# Shaping a minibinder against a helical face of ClpS

The surface covered by this 70-residue minibinder was a mostly helical face of the ATP-dependent Clp protease adaptor ClpS from a Bacteroidota bacterium, where aromatic and aliphatic side chains lay alongside acidic and polar ones.

Target sequence: MNEESGKKELSRQEKGNDDRGWSLILHNDDHHTFDFVIGSLMEVLDHSAEQAEQCAFIAHTKGKCLVKKGHRDALLHQQGELARKGLVVSMKS

Starting binder: DREALKAILRYLMRKYKPSEFKSIEEFLEKALEWFREMLKFIMDPEDAEEYVKELYEPFKEALEELLEEQ

Predicted structure:
Amino acid sequence: MNEESGKKELSRQEKGNDDRGWSLILHNDDHHTFDFVIGSLMEVLDHSAEQAEQCAFIAHTKGKCLVKKGHRDALLHQQGELARKGLVVSMKS
Amino acid sequence: DREALKAILRYLMRKYKPSEFKSIEEFLEKALEWFREMLKFIMDPEDAEEYVKELYEPFKEALEELLEEQ
């Protein structure tokens, strides 16, 4: 009688790993224009223009900005895409 | 500082297009309004209003420098 337990465990692990605790952090750098940062956030993270403006401004003025929370695997892919554009991006749980 | 203001102004010049305004002063007021709204994400609104007043002359000077580069 372990079938329901196994399904729950697999479901919870996949959902738990996917949905919780991870944050993507954009760090300021002096190598990219505001336009480039904003465009990259909109393209990769699906930010609205206003959201991307806010994040770019915060990173510019405060040194870093939390730009997305979500699924670990999804954020890892998005981190890679932003890094290939030359942006400095980290993840934390 | 001046280069940070210029980076923001370059973005705003593409977003709002200064040539579509009646004067540079009208464009500057629009840019400062944008900046005021952005400051509210990192400080109290009263502080943002005061900060914008202090930034008017630096912002204007940075804009003039950018327009001379074009």

All structures and binding outcomes here were estimated by computation, and none was measured. Each variant was made from, and compared with, the best design up to that point, called the reference. Mutations always refer to the binder.

## Helix 1 and the acidic residues

Arg14Pro/Lys15His replaced two helix 1 residues that formed salt bridges with the target's Asp35 and Glu53, respectively. The variant's predicted affinity decreased sharply, and no reliable binding pose emerged. Both bridges were probably lost, since histidine is mostly uncharged at neutral pH and proline has no charge and tends to disrupt helices.

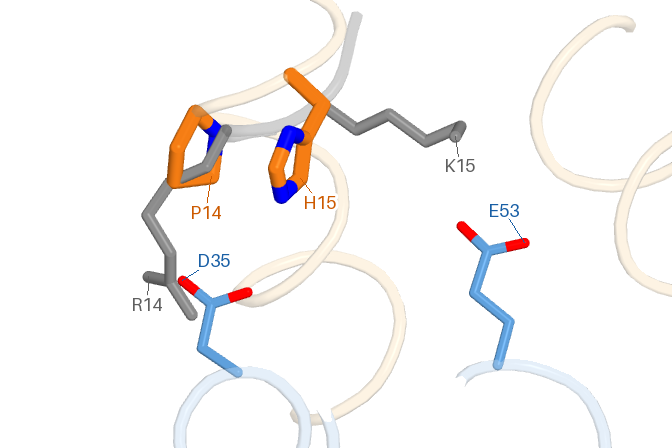
Arg14Pro/Lys15His overlaid on the reference pose near target Asp35 and Glu53, with old side chains gray, new ones orange and target residues blue. These views use one predicted model apiece and draw its polar contacts as dashes; the text goes by what most predictions agree on, which may be fewer bonds.

Tyr11Phe/Arg14Ser changed the same arginine and a tyrosine that lay against target Phe34, Ile38 and Glu53, hydrogen bonding to the last. This variant was predicted to bind far worse and could not be placed with confidence. Phenylalanine keeps the ring but lacks the hydroxyl, and serine cannot form a salt bridge, so either lost polar link may have mattered.

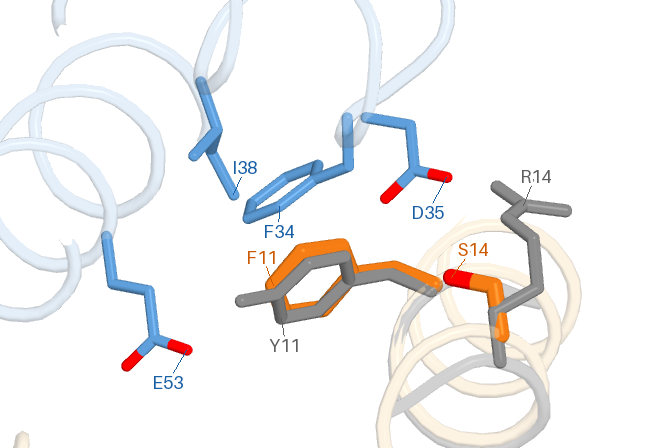
Tyr11Phe/Arg14Ser overlaid on the reference pose, with target Phe34, Asp35, Ile38 and Glu53.

## Helix 2 over Gln54 and Phe57 of the target

Arg14Phe/Lys15Leu/Met38Gln altered both salt-bridging residues and a helix 2 methionine that rested on target Gln54 and Phe57. The computed verdict was strongly detrimental, with no dependable pose. A plausible reading was mismatched chemistry, with hydrophobic groups facing acids and a polar amide facing an aromatic ring.

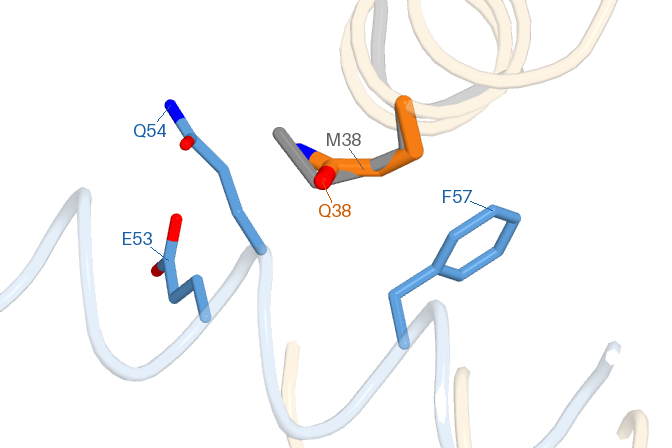
Met38Gln overlaid on the reference pose, with target Glu53, Gln54 and Phe57.

Arg14Lys/Met38Leu again changed the binder's partner for target Asp35 and its contact with target Gln54 and Phe57. The prediction was a large loss in affinity. The modelled complex was too uncertain to explain it, though lysine kept the charge and branched leucine may have fitted less well than flexible methionine.

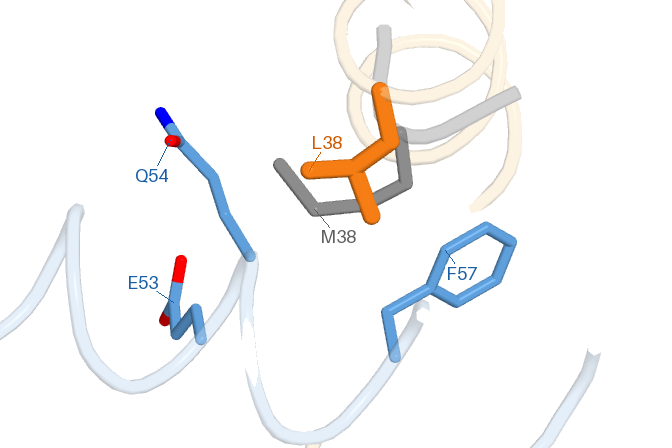
Met38Leu overlaid on the reference pose, with target Glu53, Gln54 and Phe57.

Arg14Tyr/Met38Lys put a ring at the salt-bridge position and a charge at the methionine's packing site. With these mutations, the target was expected to find the binder a looser partner. The new contacts were uncertain, but losing the bridge or partly burying a lysine could each have been costly.

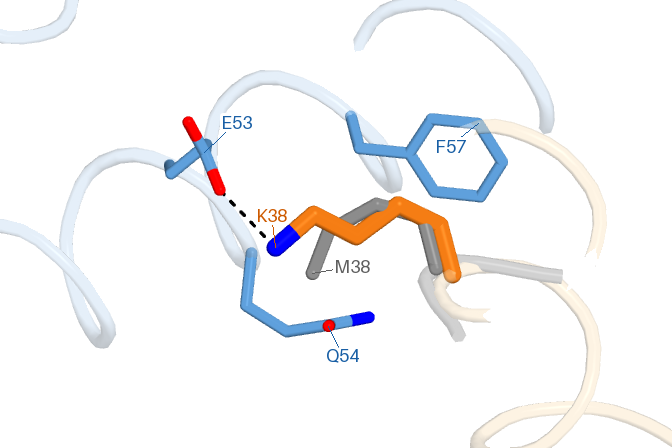
Met38Lys beside target Glu53, Gln54 and Phe57.

## Around the target's two phenylalanines

Ala4Leu/Ile8Tyr/Phe41Leu changed an alanine that grazed target His60 and an isoleucine against target Phe34, both in helix 1, plus a helix 2 phenylalanine against target Gln54. Predicted affinity decreased steeply, and no convincing pose remained. The bulky tyrosine might have crowded the interface, but its effect was not isolated.

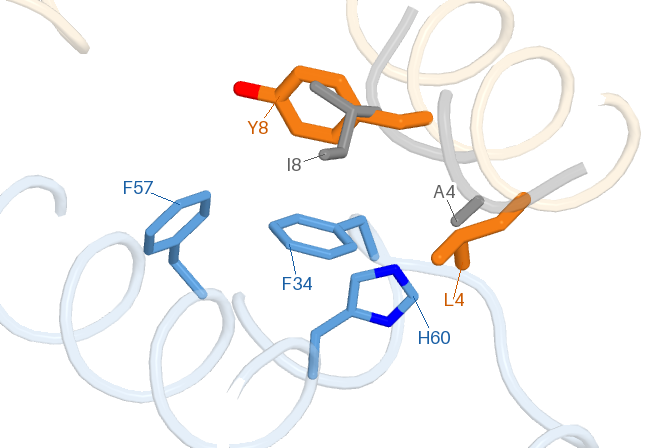
Ala4Leu/Ile8Tyr overlaid on the reference pose, with target Phe34, Phe57 and His60.

Arg2Phe/Ala4Phe replaced a helix 1 arginine with no stable target contact and the alanine near target His60. This variant probably bound better, according to the prediction, and became the reference. Binder Phe4 reached target Phe34, Phe57, His60 and Thr61, while binder Phe2 found no lasting partner. Elsewhere, binder Trp34 gained contact with target Phe34, and binder Met38 with target Glu53. The ring at position 4 likely filled space among the target's aromatic side chains, although a contribution from position 2 could not be excluded.

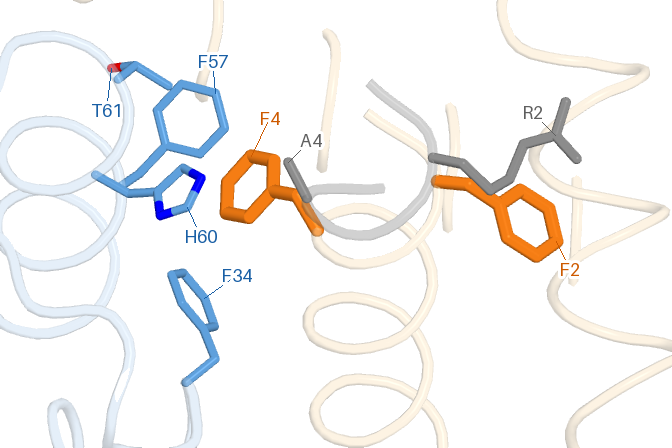
Arg2Phe/Ala4Phe with target Phe34, Phe57, His60 and Thr61.

Leu5Ile/Phe35Tyr changed a helix 1 leucine without a regular target contact and a helix 2 ring that leaned on target Phe57. The computed verdict was heavily detrimental, and there was no trustworthy pose to show why. Isoleucine branches close to the backbone and may have disturbed the binder's own helix packing.

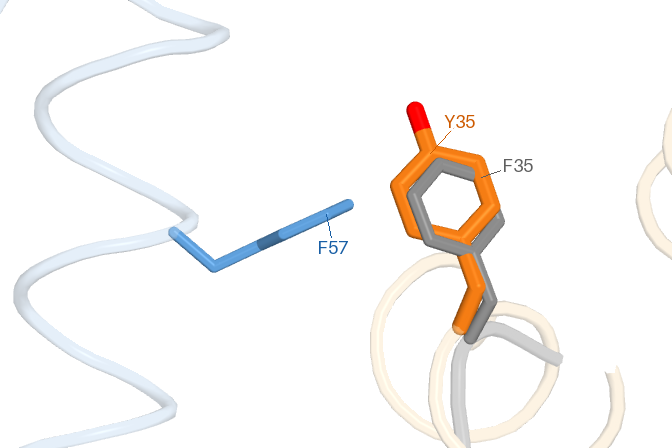
Phe35Tyr overlaid on the reference pose beside target Phe57.

Phe4Leu/Tyr11Asn/Arg14Asn replaced the newly installed ring, the tyrosine spanning target Phe34, Asp35, Ile38 and Glu53, and the arginine paired with target Asp35. The calculation returned a large loss in affinity and no clear binding mode. Smaller side chains at all three sites probably stripped helix 1 of both packing and polar links.

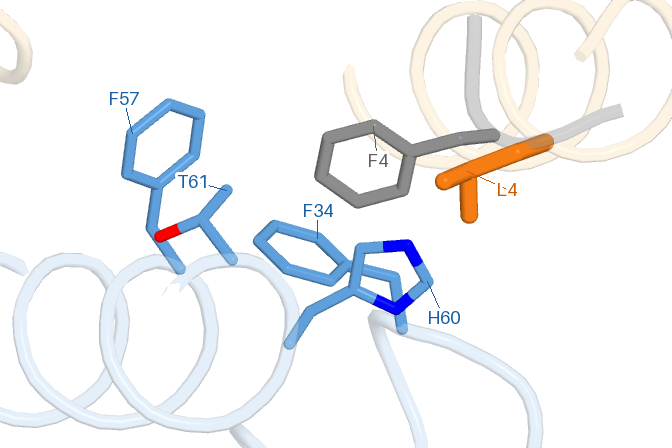
Phe4Leu overlaid on the reference pose, with target Phe34, Phe57, His60 and Thr61.

Asp1Val/Phe4Leu/Trp34Ile combined the same position 4 swap with changes to the binder's first residue, which had no settled contact, and a helix 2 tryptophan that touched target Phe34 and hydrogen bonded to target Glu53. The target was predicted to find this a far looser partner. Its placement was unreliable, but isoleucine can supply neither the indole's broad face nor its hydrogen bond, which may have contributed.

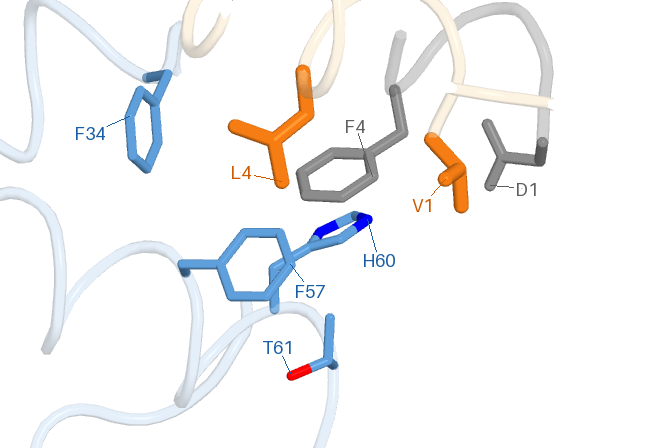
Asp1Val/Phe4Leu with target Phe34, Phe57, His60 and Thr61.

Asp1Thr/Phe4Leu/Leu39Tyr changed the terminus and the position 4 ring again, along with a helix 2 leucine on target Phe57. Computed affinity decreased greatly, leaving no credible pose. Every variant containing Phe4Leu had fared badly, which suggested that the ring mattered, though each carried other mutations that could have been responsible.

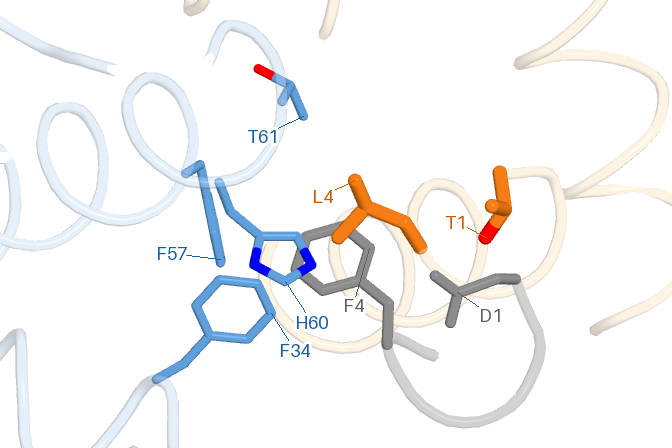
Asp1Thr/Phe4Leu with target Phe34, Phe57, His60 and Thr61.

Ile8Phe/Phe35Ile exchanged the side chains of two residues near target Phe57, the first only brushing it in this reference and the second packed against it. The variant was expected to bind much worse. Its contacts could not be resolved, but a large ring may have been hard to accommodate at position 8, or missed at position 35.

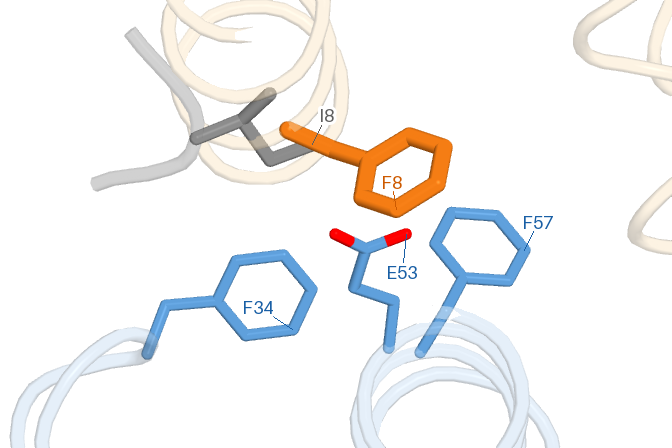
Ile8Phe with target Phe34, Glu53 and Phe57.

## Helix 2 along Phe57 and Ile58 of the target

Phe4Val/Met38Tyr/Phe41His altered the ring among the target's aromatics, the methionine over target Glu53, Gln54 and Phe57, and the phenylalanine on target Gln54 and Ile58. The predicted effect was severely detrimental, with no well-defined complex. A gap at position 4, crowding at 38 and added polarity at 41 were all possible causes.

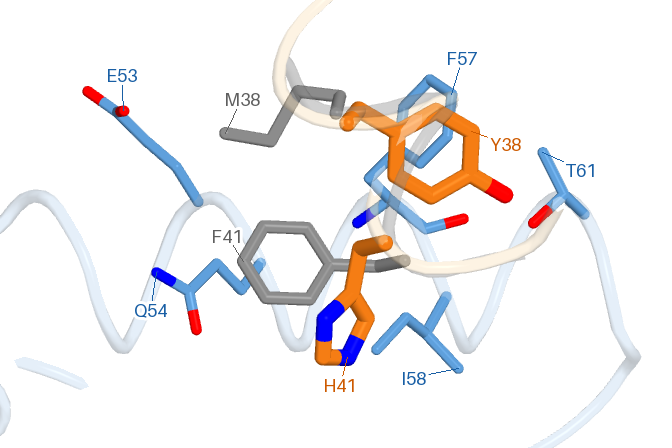
Met38Tyr/Phe41His overlaid on the reference pose, with target Glu53, Gln54, Phe57, Ile58 and Thr61.

Phe35Tyr/Phe41Leu changed the ring on target Phe57 and the one on target Gln54 and Ile58. The result was a predicted gain in affinity, and both mutations were carried forward. Each new side chain kept its predecessor's partners, while binder Phe4 lost contact with target Thr61, so the contacts did not explain the gain. Both mutations had appeared in much poorer variants, suggesting that their companions or the surrounding sequence had caused those losses.

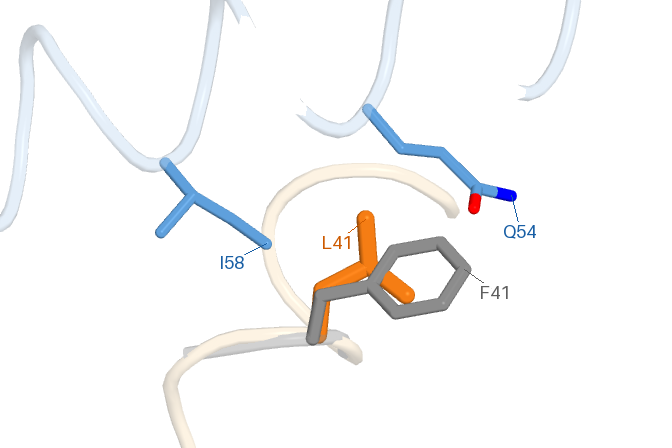
Phe41Leu beside target Gln54 and Ile58.

## Target Phe34 and the neighboring acids

Phe4Lys/Trp34Asn replaced the ring on target Phe34, Phe57 and His60 and the tryptophan linking target Phe34 and Glu53. The target was expected to find this a much looser partner, and the binder had no dependable placement. Two polar side chains were probably poor cover for the target's aromatic surface.

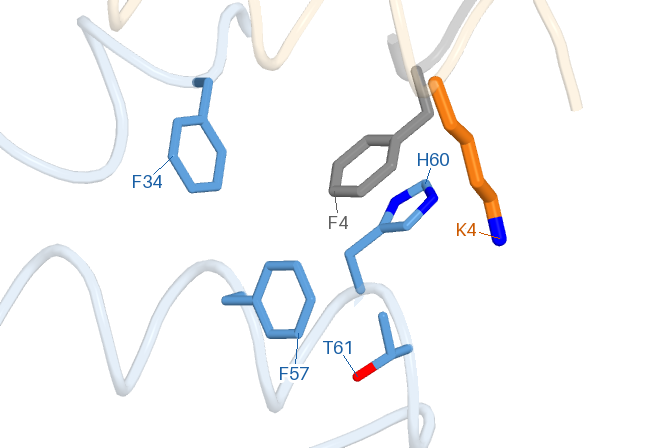
Phe4Lys overlaid on the reference pose, with target Phe34, Phe57, His60 and Thr61.

Ala7Gly/Ile8Val/Glu64Lys changed a helix 1 alanine that skimmed target Phe34, the isoleucine now resting on that ring, and a helix 3 glutamate with no consistent target contact. Predicted affinity increased, and this became the reference. Binder Gly7 still skimmed the ring, Val8 still rested on it, and Lys64 gained no stable partner, so the contacts offered no explanation. Smaller side chains may have let helix 1 settle more comfortably, or the charge reversal may have suited an acidic target.

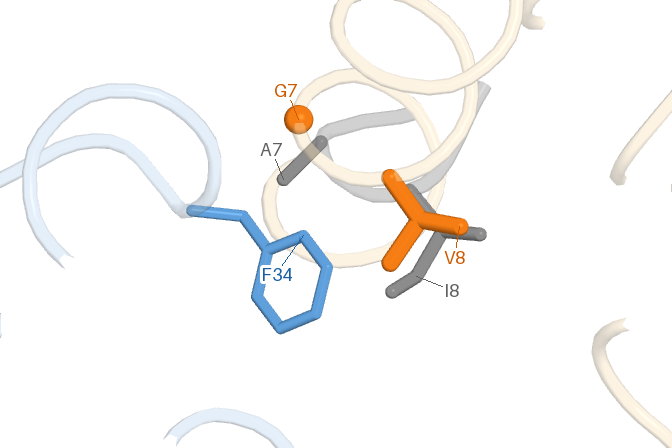
Ala7Gly/Ile8Val beside target Phe34.

Tyr11Trp/Tyr35Gln/Ile42Leu altered the tyrosine hydrogen bonded to target Glu53, the tyrosine on target Phe57, and a helix 2 isoleucine against target Phe57, Thr61 and Lys62. The computed verdict was strongly detrimental, and the pose was uncertain. Tryptophan may not have reproduced tyrosine's hydrogen bond geometry, and glutamine gave up an aromatic face, but neither was tested alone.

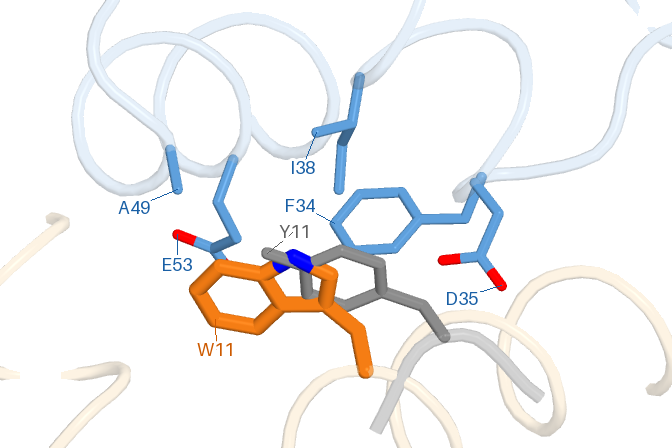
Tyr11Trp with target Phe34, Asp35, Ile38, Ala49 and Glu53.

Arg14Lys/Glu37Arg changed the arginine that both packed against target Asp35 and bridged to it, plus a helix 2 glutamate with no persistent target contact. The prediction was essentially no change in affinity, so the reference stayed. Binder Lys14 kept the salt bridge without the packing, and Arg37 made no steady contact. Positive charge therefore seemed sufficient at position 14 in this background, pointing tentatively to Met38Leu as the cause of the earlier Arg14Lys/Met38Leu loss.

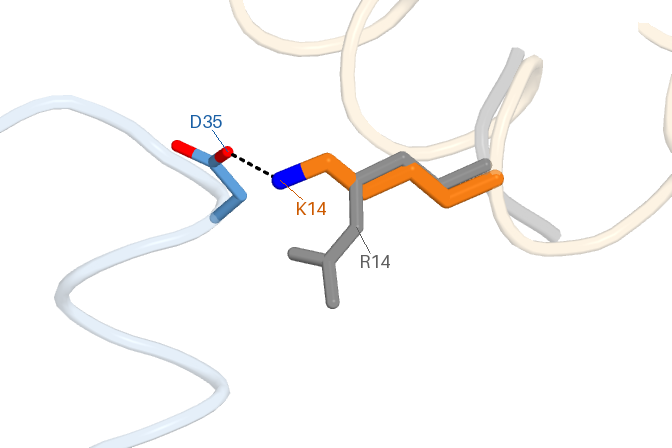
Arg14Lys beside target Asp35.

## The whole interface

The best design carried Arg2Phe/Ala4Phe/Ala7Gly/Ile8Val/Phe35Tyr/Phe41Leu/Glu64Lys. It was predicted to bind far better than the starting binder, with a confidently modelled interface.

Final binder: DFEFLKGVLRYLMRKYKPSEFKSIEEFLEKALEWYREMLKLIMDPEDAEEYVKELYEPFKEALKELLEEQ

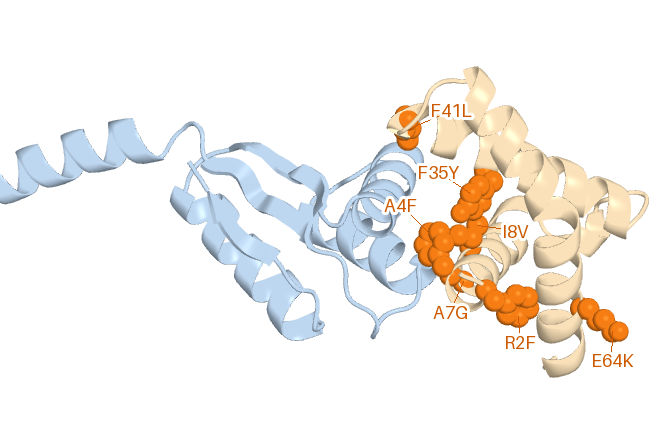
The final complex, with the target pale blue, the binder pale orange and side chains that differ from the start as orange spheres.

The predictions favored aromatic and aliphatic cover for target Phe34 and Phe57. On the binder, that meant phenylalanine at position 4, which also reached target His60, tryptophan at 34, an aromatic ring at 35, methionine at 38, and aliphatic side chains at 39, 41 and 42. Compact residues suited positions 7 and 8. The favored designs also satisfied the target's acids, with a positive side chain at binder position 14 for target Asp35, and binder Tyr11, Lys15 and Trp34 around target Glu53.

Because mutations always came in groups, the warnings were inferences. The predictions argued against removing those polar links, shrinking or charging position 4, putting a large ring at 8, giving up the ring at 34 or 35, or replacing the binder's Met38.